# Minibinder substitutions against a Sulfurospirillum periplasmic protein

The target is a periplasmic protein from Sulfurospirillum, or possibly one domain of it. Its binding site consists of an exposed β-strand, a neighbouring strand and nearby loops.

Target sequence: MKKLLILVGLLTSMYAIPPCELPDEKVCMYLYKGGMNAEIIITNLSTDTVLVTYASASLDGNSKTIRNLKLSSGQTFTMLQSRYKTYDQKPYYHINSFEYKALK

Starting minibinder, 82 residues: GRKIISLRVPKTLREGRRIVSAAYADDDGQEYNAYFYAKDLAEIASDIREILDQSGASVEMRRYKEDEDYDYYEATVDDDDQ

Backbone model:
């Protein structure tokens, strides 16, 4: 019984977080694809306010670098966005790097 | 100035690149965490210069340990303005 409760809790946790492209569980960059819309998103999954001092990504031939983006706990930010003519079009993207520090 | 950055470089590749983890502290003790996709040490050095906004900095990397999954480097970053 105790082992089953632990296992269920772990599985539920995994389903609740977005599929981060880089392995940090506090600040997460990822691709969102919904319908004919794609976005490169940065989200602060931590309980701290963070300063994203640097982030770099590209989406469908458009590259972007940002510096000094402040994110409250749970806040998301759309860094890049593409729209498509059909549902079947697949984004071409790279998430290159990011850096952050926690603000107190 | 000079910065010392701790790097954890996985031995495995994902789509021809490595997900590198970096951590350092500034002179005030503020801690920074960074992550890169990079294929080799030259790209890691380039990413470090870009992140720090120090395009002229020298970056020297020295492996100081390894385990089954990772190589661990100390990167010494020295700004040319010094």
């Amino acid at each position: 019984m105790k082992k089953l409760l632990i296992l269920v809790g772990l599985l539920t946790s995994m389903y609740a977080i977005p599929p981060c492209e880089l392995p940090d569980e506090k600040v997460c960059m990822y691709l969102y694809k919904g319908g004919m819309n794609a976005e490169i998103i940065i989200t602060n999954l931590s309980t701290d306010t963070v300063l994203v001092t640097y982030a770099s990504a590209s989406l469908d031939g458009n590259s972007k670098t940002i510096r000094n983006l402040k994110l409250s706990s749970g806040q998301t930010f759309t860094m890049l966005q593409s729209r498509y003519k059909t549902y079947d079009q697949k984004p071409y993207y790279h998430i290159n790097s990011f850096e952050y520090k926690a603000l107190k | 100035g000079r910065k010392i950055i701790s790097l954890r470089v996985p031995k495995t590749l994902r789509e021809g690149r490595r997900i590198v983890s970096a951590a350092y502290a500034d002179d005030d003790g503020q801690e920074y965490n960074a992550y890169f996709y990079a294929k080799d040490l030259a790209e890691i050095a380039s990413d470090i210069r870009e992140i720090l906004d120090q395009s002229g900095a020298s970056v020297e990397m020295r492996r100081y340990k390894e385990d089954e999954d990772y190589d661990y480097y100390e990167a010494t970053v020295d700004d040319d303005d010094q």

In the starting design, binder strand 3 pairs with the exposed strand: Asn33, Tyr35 and Tyr37 make backbone hydrogen bonds to target Tyr100, Phe98 and Asn96, respectively. Binder strand 2 reaches target Leu22 and Glu99, while helix 1 meets target Tyr54 and Arg67.

All structures and binding effects are model predictions, and experiments might show something different. Each round tests a substitution on the baseline, meaning the best design so far.

## 1. Y37F

Y37F, in binder strand 3, is predicted to be neutral. Like tyrosine, phenylalanine lies against target Leu22 and Ile95 and keeps the backbone bond to Asn96. It adds packing with Glu21 and Asn96, and binder Tyr35 gains a hydrogen bond to target Glu25. The hydroxyl appears dispensable, but removing it brings no advantage, so Tyr37 stays.

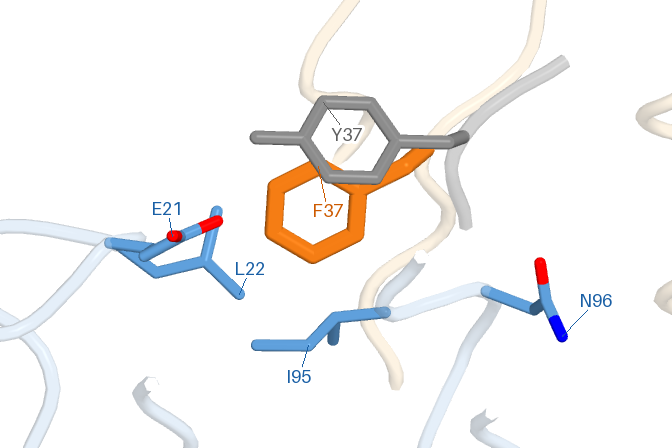
Y37F with the old side chain in gray, the new one in orange, and target Glu21, Leu22, Ile95 and Asn96 in blue. Here and below, any dashes link polar atoms that lie close in one sampled model; some don't hold up in repeat predictions, and the text doesn't count them.

## 2. Q30Y

With Q30Y in strand 3, the design is about as likely to bind, by the model. Tyrosine keeps glutamine's contact with target Lys101 but loses its hydrogen bond to the Ala102 backbone. A new hydrogen bond from binder Tyr32 to target Lys101 may compensate. The baseline is unchanged.

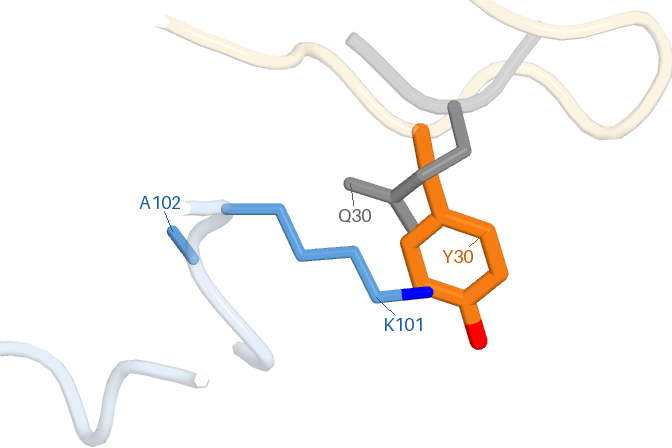
Q30Y beside target Lys101 and Ala102.

## 3. Y32W

Y32W, also in strand 3, is predicted to be strongly deleterious. Tyr32 rests against target Glu99 and Lys101, whose side-chain carbons offer a surface for an aromatic ring. The tryptophan variant cannot be placed reliably on the target, so its contacts are unknown. The larger indole may simply not fit, and Tyr32 is retained.

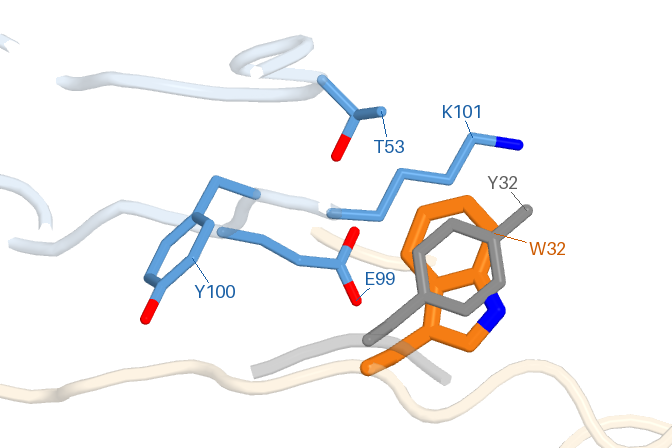
Y32W with target Thr53, Glu99, Tyr100 and Lys101.

## 4. A34L

A34L in strand 3 is superior by the score. Both alanine and leucine touch target Glu99, and the larger side chain plausibly covers its nonpolar stem more fully. The gain comes despite losses elsewhere: binder Tyr24 and Phe36 stop packing against target Glu99 and Ser97, respectively, and binder Glu50 loses its hydrogen bond to target Tyr54. A34L enters the baseline.

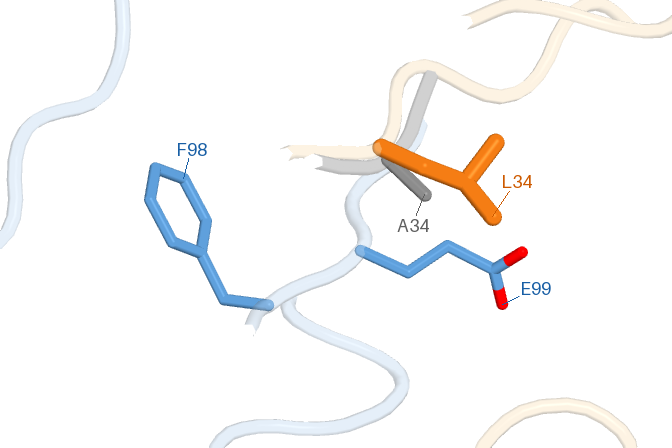
A34L next to target Phe98 and Glu99.

## 5. I51F

I51F in helix 1 makes the design far less likely to bind, by the model. Ile51 sits against target Tyr54 and Glu99, and its backbone hydrogen-bonds to Arg67. With phenylalanine, no trustworthy arrangement of the complex emerges. A long, rigid ring could crowd the space where the helix meets the target, though this is only an inference. Ile51 stays.

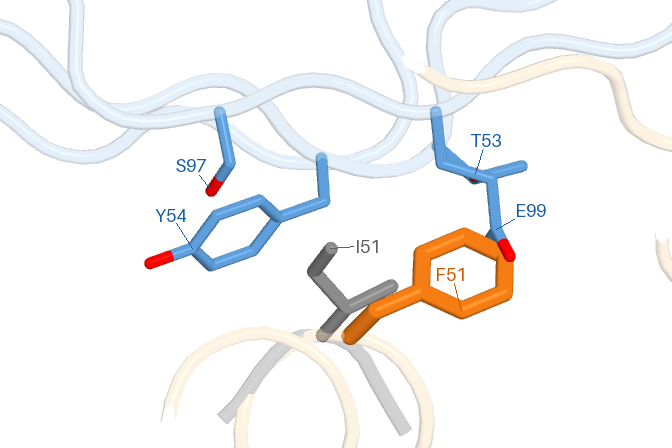
I51F, with the variant laid onto the earlier design's pose, near target Thr53, Tyr54, Ser97 and Glu99.

## 6. Y35A

By the score, Y35A in strand 3 is level with the baseline. Alanine gives up tyrosine's contact with target Glu25 but still touches Leu22 and Phe98 and keeps the backbone bond to Phe98.

Gains elsewhere may offset the missing ring. Binder Phe36 regains target Ser97, binder Tyr37 hydrogen-bonds to the backbone of target Glu21, and binder Glu50 recovers its bond to target Tyr54. The substitution is not carried forward.

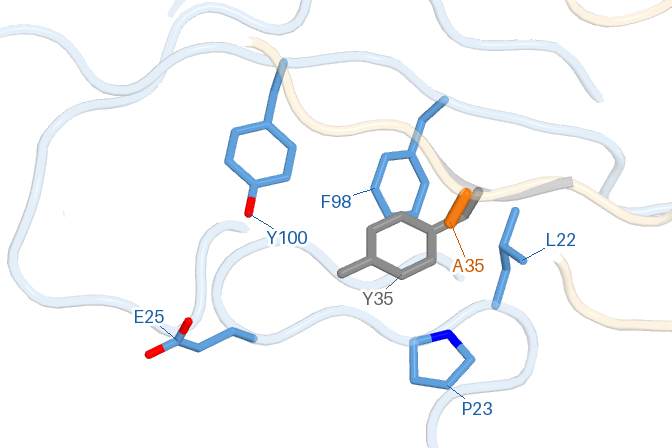
Y35A among target Leu22, Pro23, Glu25, Phe98 and Tyr100.

## 7. E50W

The prediction for E50W, in helix 1, is deleterious. The backbone hydrogen bond to target Arg67 survives, but tryptophan loses glutamate's packing against target Tyr54 and finds no new partner. A bulky ring left without a surface to cover may be the cost. The baseline keeps Glu50.

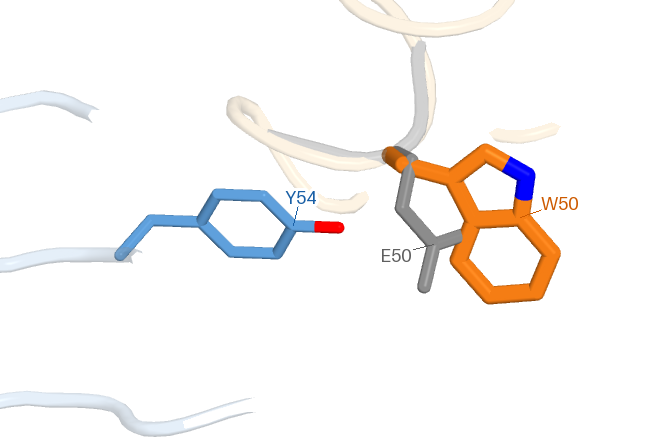
E50W near target Tyr54, with the old binder laid onto the new pose.

## 8. F36I

F36I in strand 3 yields a design that is more likely to bind, by the model. Phenylalanine only grazes target Asn96 and Ser97, whereas isoleucine settles against Ser97. Binder Tyr24 and Asp53 also gain packing with target Glu99 and Arg67, respectively. β-branched residues favor strand conformations, so isoleucine may both support the pairing and fit the surface better. F36I joins A34L in the baseline.

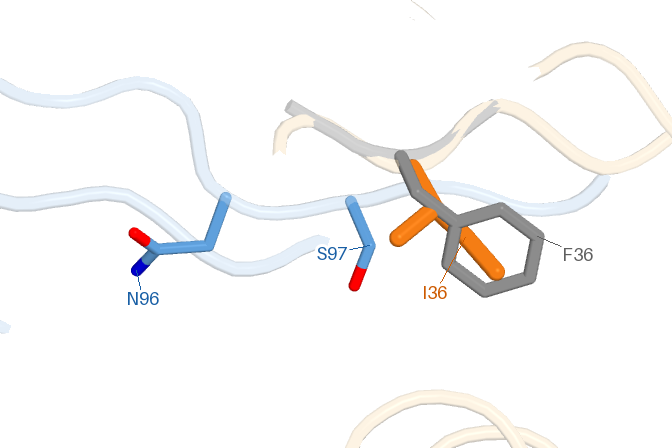
F36I opposite target Asn96 and Ser97.

## 9. R14K

R14K, in a binder loop, is neither superior nor inferior by the score. Arginine has no persistent target contact in this baseline, while lysine forms a salt bridge with target Glu21. Ion pairs exposed to water often contribute little, which could be the case here. Arg14 remains.

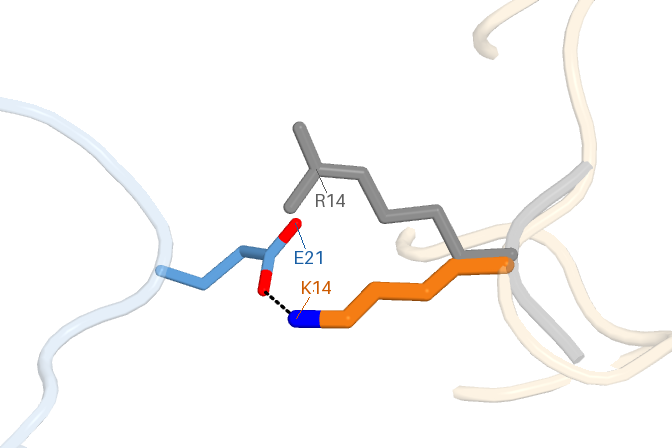
R14K and target Glu21.

## 10. Y32H

Y32H in strand 3 is inferior by the score. Histidine preserves the packing against target Glu99 and Lys101 and adds a hydrogen bond to Glu99, while binder Asp53 loses contact with target Arg67. The smaller, more polar ring may cover this surface less well. Together with Y32W, this suggests a fairly specific fit for tyrosine, which is kept.

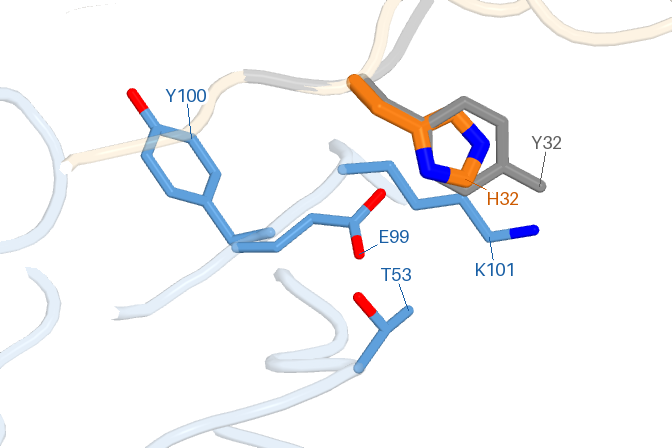
Y32H with target Thr53, Glu99, Tyr100 and Lys101.

## 11. R17W

In strand 2, R17W is predicted to be neutral. Arginine's hydrogen bond to the backbone of target Ile95 gives way to tryptophan packing against His94, and binder Arg14 gains a hydrogen bond to the backbone of target Glu21. The exchange seems roughly even, and the baseline stands.

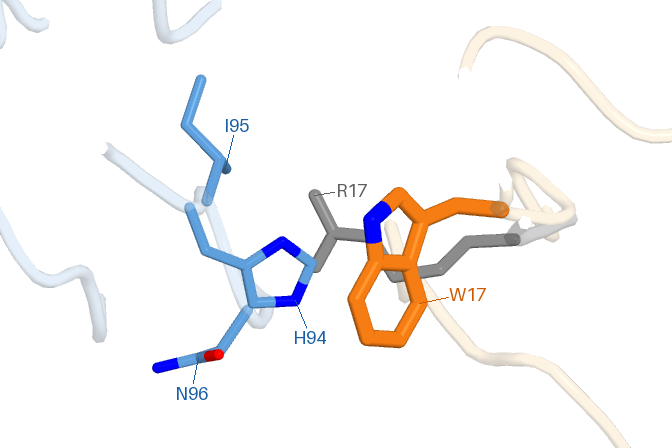
R17W alongside target His94, Ile95 and Asn96.

## 12. Y35R

Y35R in strand 3 is predicted to be beneficial. Arginine retains the packing with target Leu22 and Phe98 and the backbone bond to Phe98. It loses tyrosine's contact with Tyr100 but forms a salt bridge with Glu25.

Since alanine is tolerated here in an earlier baseline, the ring probably contributes little, whereas a positive charge complements the target's acidic loop. The baseline becomes A34L+Y35R+F36I.

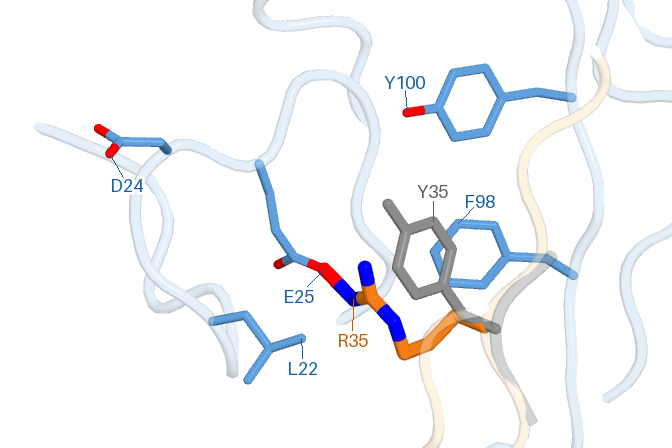
Y35R among target Leu22, Asp24, Glu25, Phe98 and Tyr100.

## 13. R8L

R8L in strand 1 leaves the design about as likely to bind, by the model. Arg8 only brushes target Leu22, and leucine makes no lasting target contact, so the position appears peripheral. Binder Glu50 also loses its packing against target Tyr54, without evident cost. The substitution is not adopted.

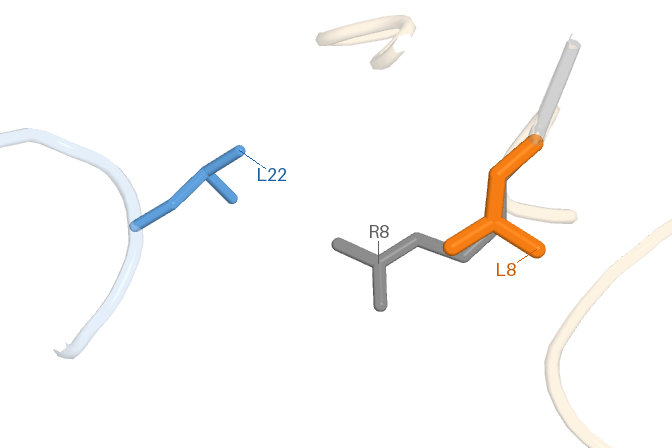
R8L near target Leu22.

## 14. R14K

Tried on the current baseline, the loop substitution R14K is again predicted to be neutral. This time arginine holds the salt bridge to target Glu21, and lysine has no stable partner. That reverses the contacts of round 9 with the same result, suggesting that this bridge forms intermittently and matters little. Arg14 stays.

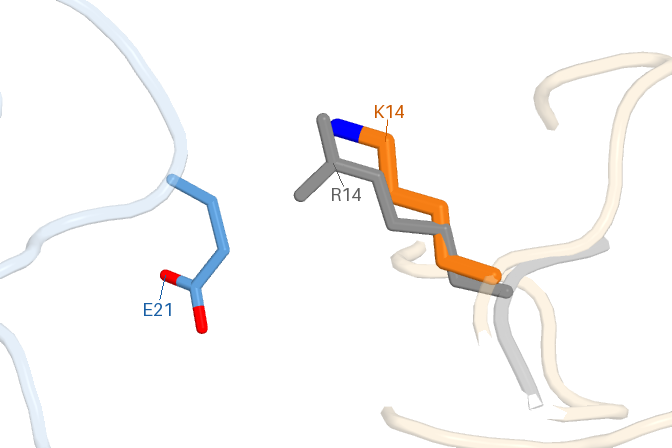
R14K shown with target Glu21.

## 15. E50K

E50K, a charge reversal in helix 1, is comparable to the baseline by the score. Lysine keeps the backbone bond to target Arg67 and loses the packing against Tyr54, just as tryptophan does. Losing Tyr54 therefore cannot by itself explain the E50W penalty, for which bulk or shape is a more plausible cause. Glu50 is retained.

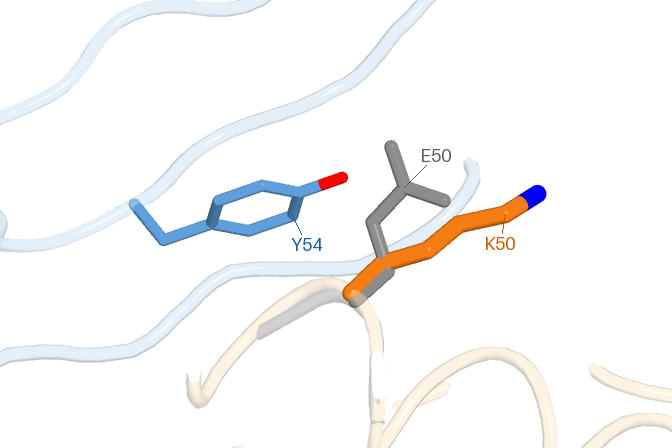
E50K beside target Tyr54.

## 16. E31K

The predicted effect of E31K, in strand 3, is neutral. Glutamate and lysine both make only glancing contact with target Tyr100 and Lys101, probably too little for the charge to matter. The baseline does not change.

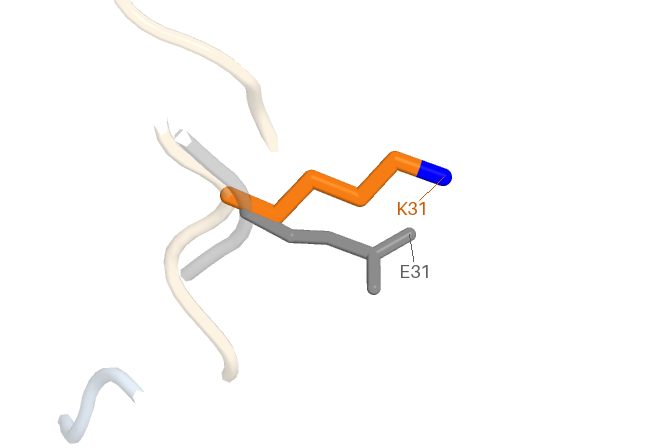
E31K, with no target residue close enough to be drawn.

## 17. R35K

With R35K in strand 3, the design is about equally likely to bind, by the model. Lysine loses the contact with target Leu22 but preserves the Glu25 salt bridge, along with the packing and backbone bond to Phe98. This points to positive charge as the useful feature, rather than arginine's particular shape. Arg35 remains in place.

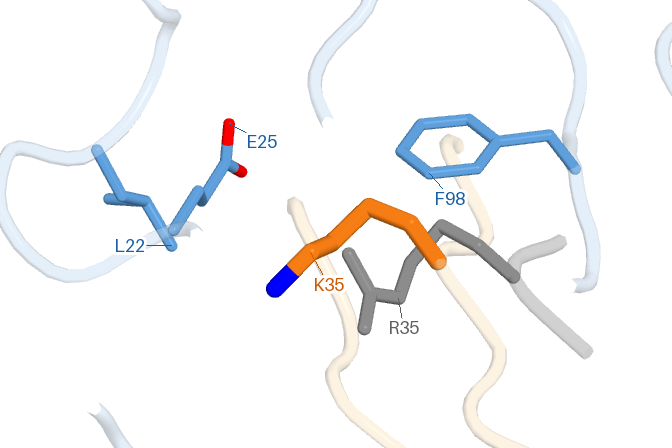
R35K with target Leu22, Glu25 and Phe98.

## Final design

The best design overall is A34L+Y35R+F36I. It is far superior to the start by the score, and its interface is predicted with confidence.

Final sequence: GRKIISLRVPKTLREGRRIVSAAYADDDGQEYNLRIYAKDLAEIASDIREILDQSGASVEMRRYKEDEDYDYYEATVDDDDQ

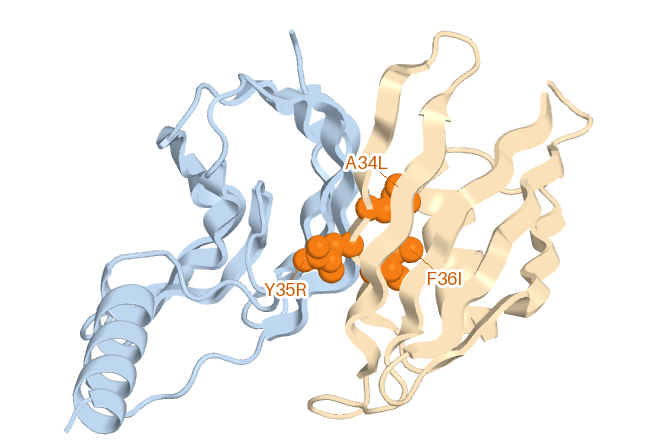
The whole final complex, with the target in pale blue, the binder in pale orange and the side chains of A34L+Y35R+F36I as orange spheres.

## What this target wants from a binder

The predictions favor a binder strand that pairs with target Asn96, Phe98 and Tyr100 through the backbone at binder positions 37, 35 and 33. All the gains come from consecutive side chains on this strand. Position 34 favors leucine over alanine against target Glu99, and position 36 favors β-branched isoleucine over phenylalanine at target Ser97. Between them, position 35 does best with a long, positive side chain, arginine or lysine, that reaches target Glu25.

Around this core, the model favors keeping binder Tyr32 against target Glu99 and Lys101, and binder Ile51 against target Tyr54, Ser97 and Glu99. Although charged, Glu99 serves largely as a packing surface for these residues, and also hydrogen-bonds to binder Tyr24. Position 37 accepts either tyrosine or phenylalanine. The substitutions tried at binder positions 8, 14, 17, 30 and 31 make little predicted difference, even when a salt bridge or hydrogen bond comes or goes.

The predictions argue most strongly against tryptophan at 32 and phenylalanine at 51. They also disfavor histidine at 32, despite its extra hydrogen bond, and tryptophan at 50, where a flexible side chain of either charge is acceptable.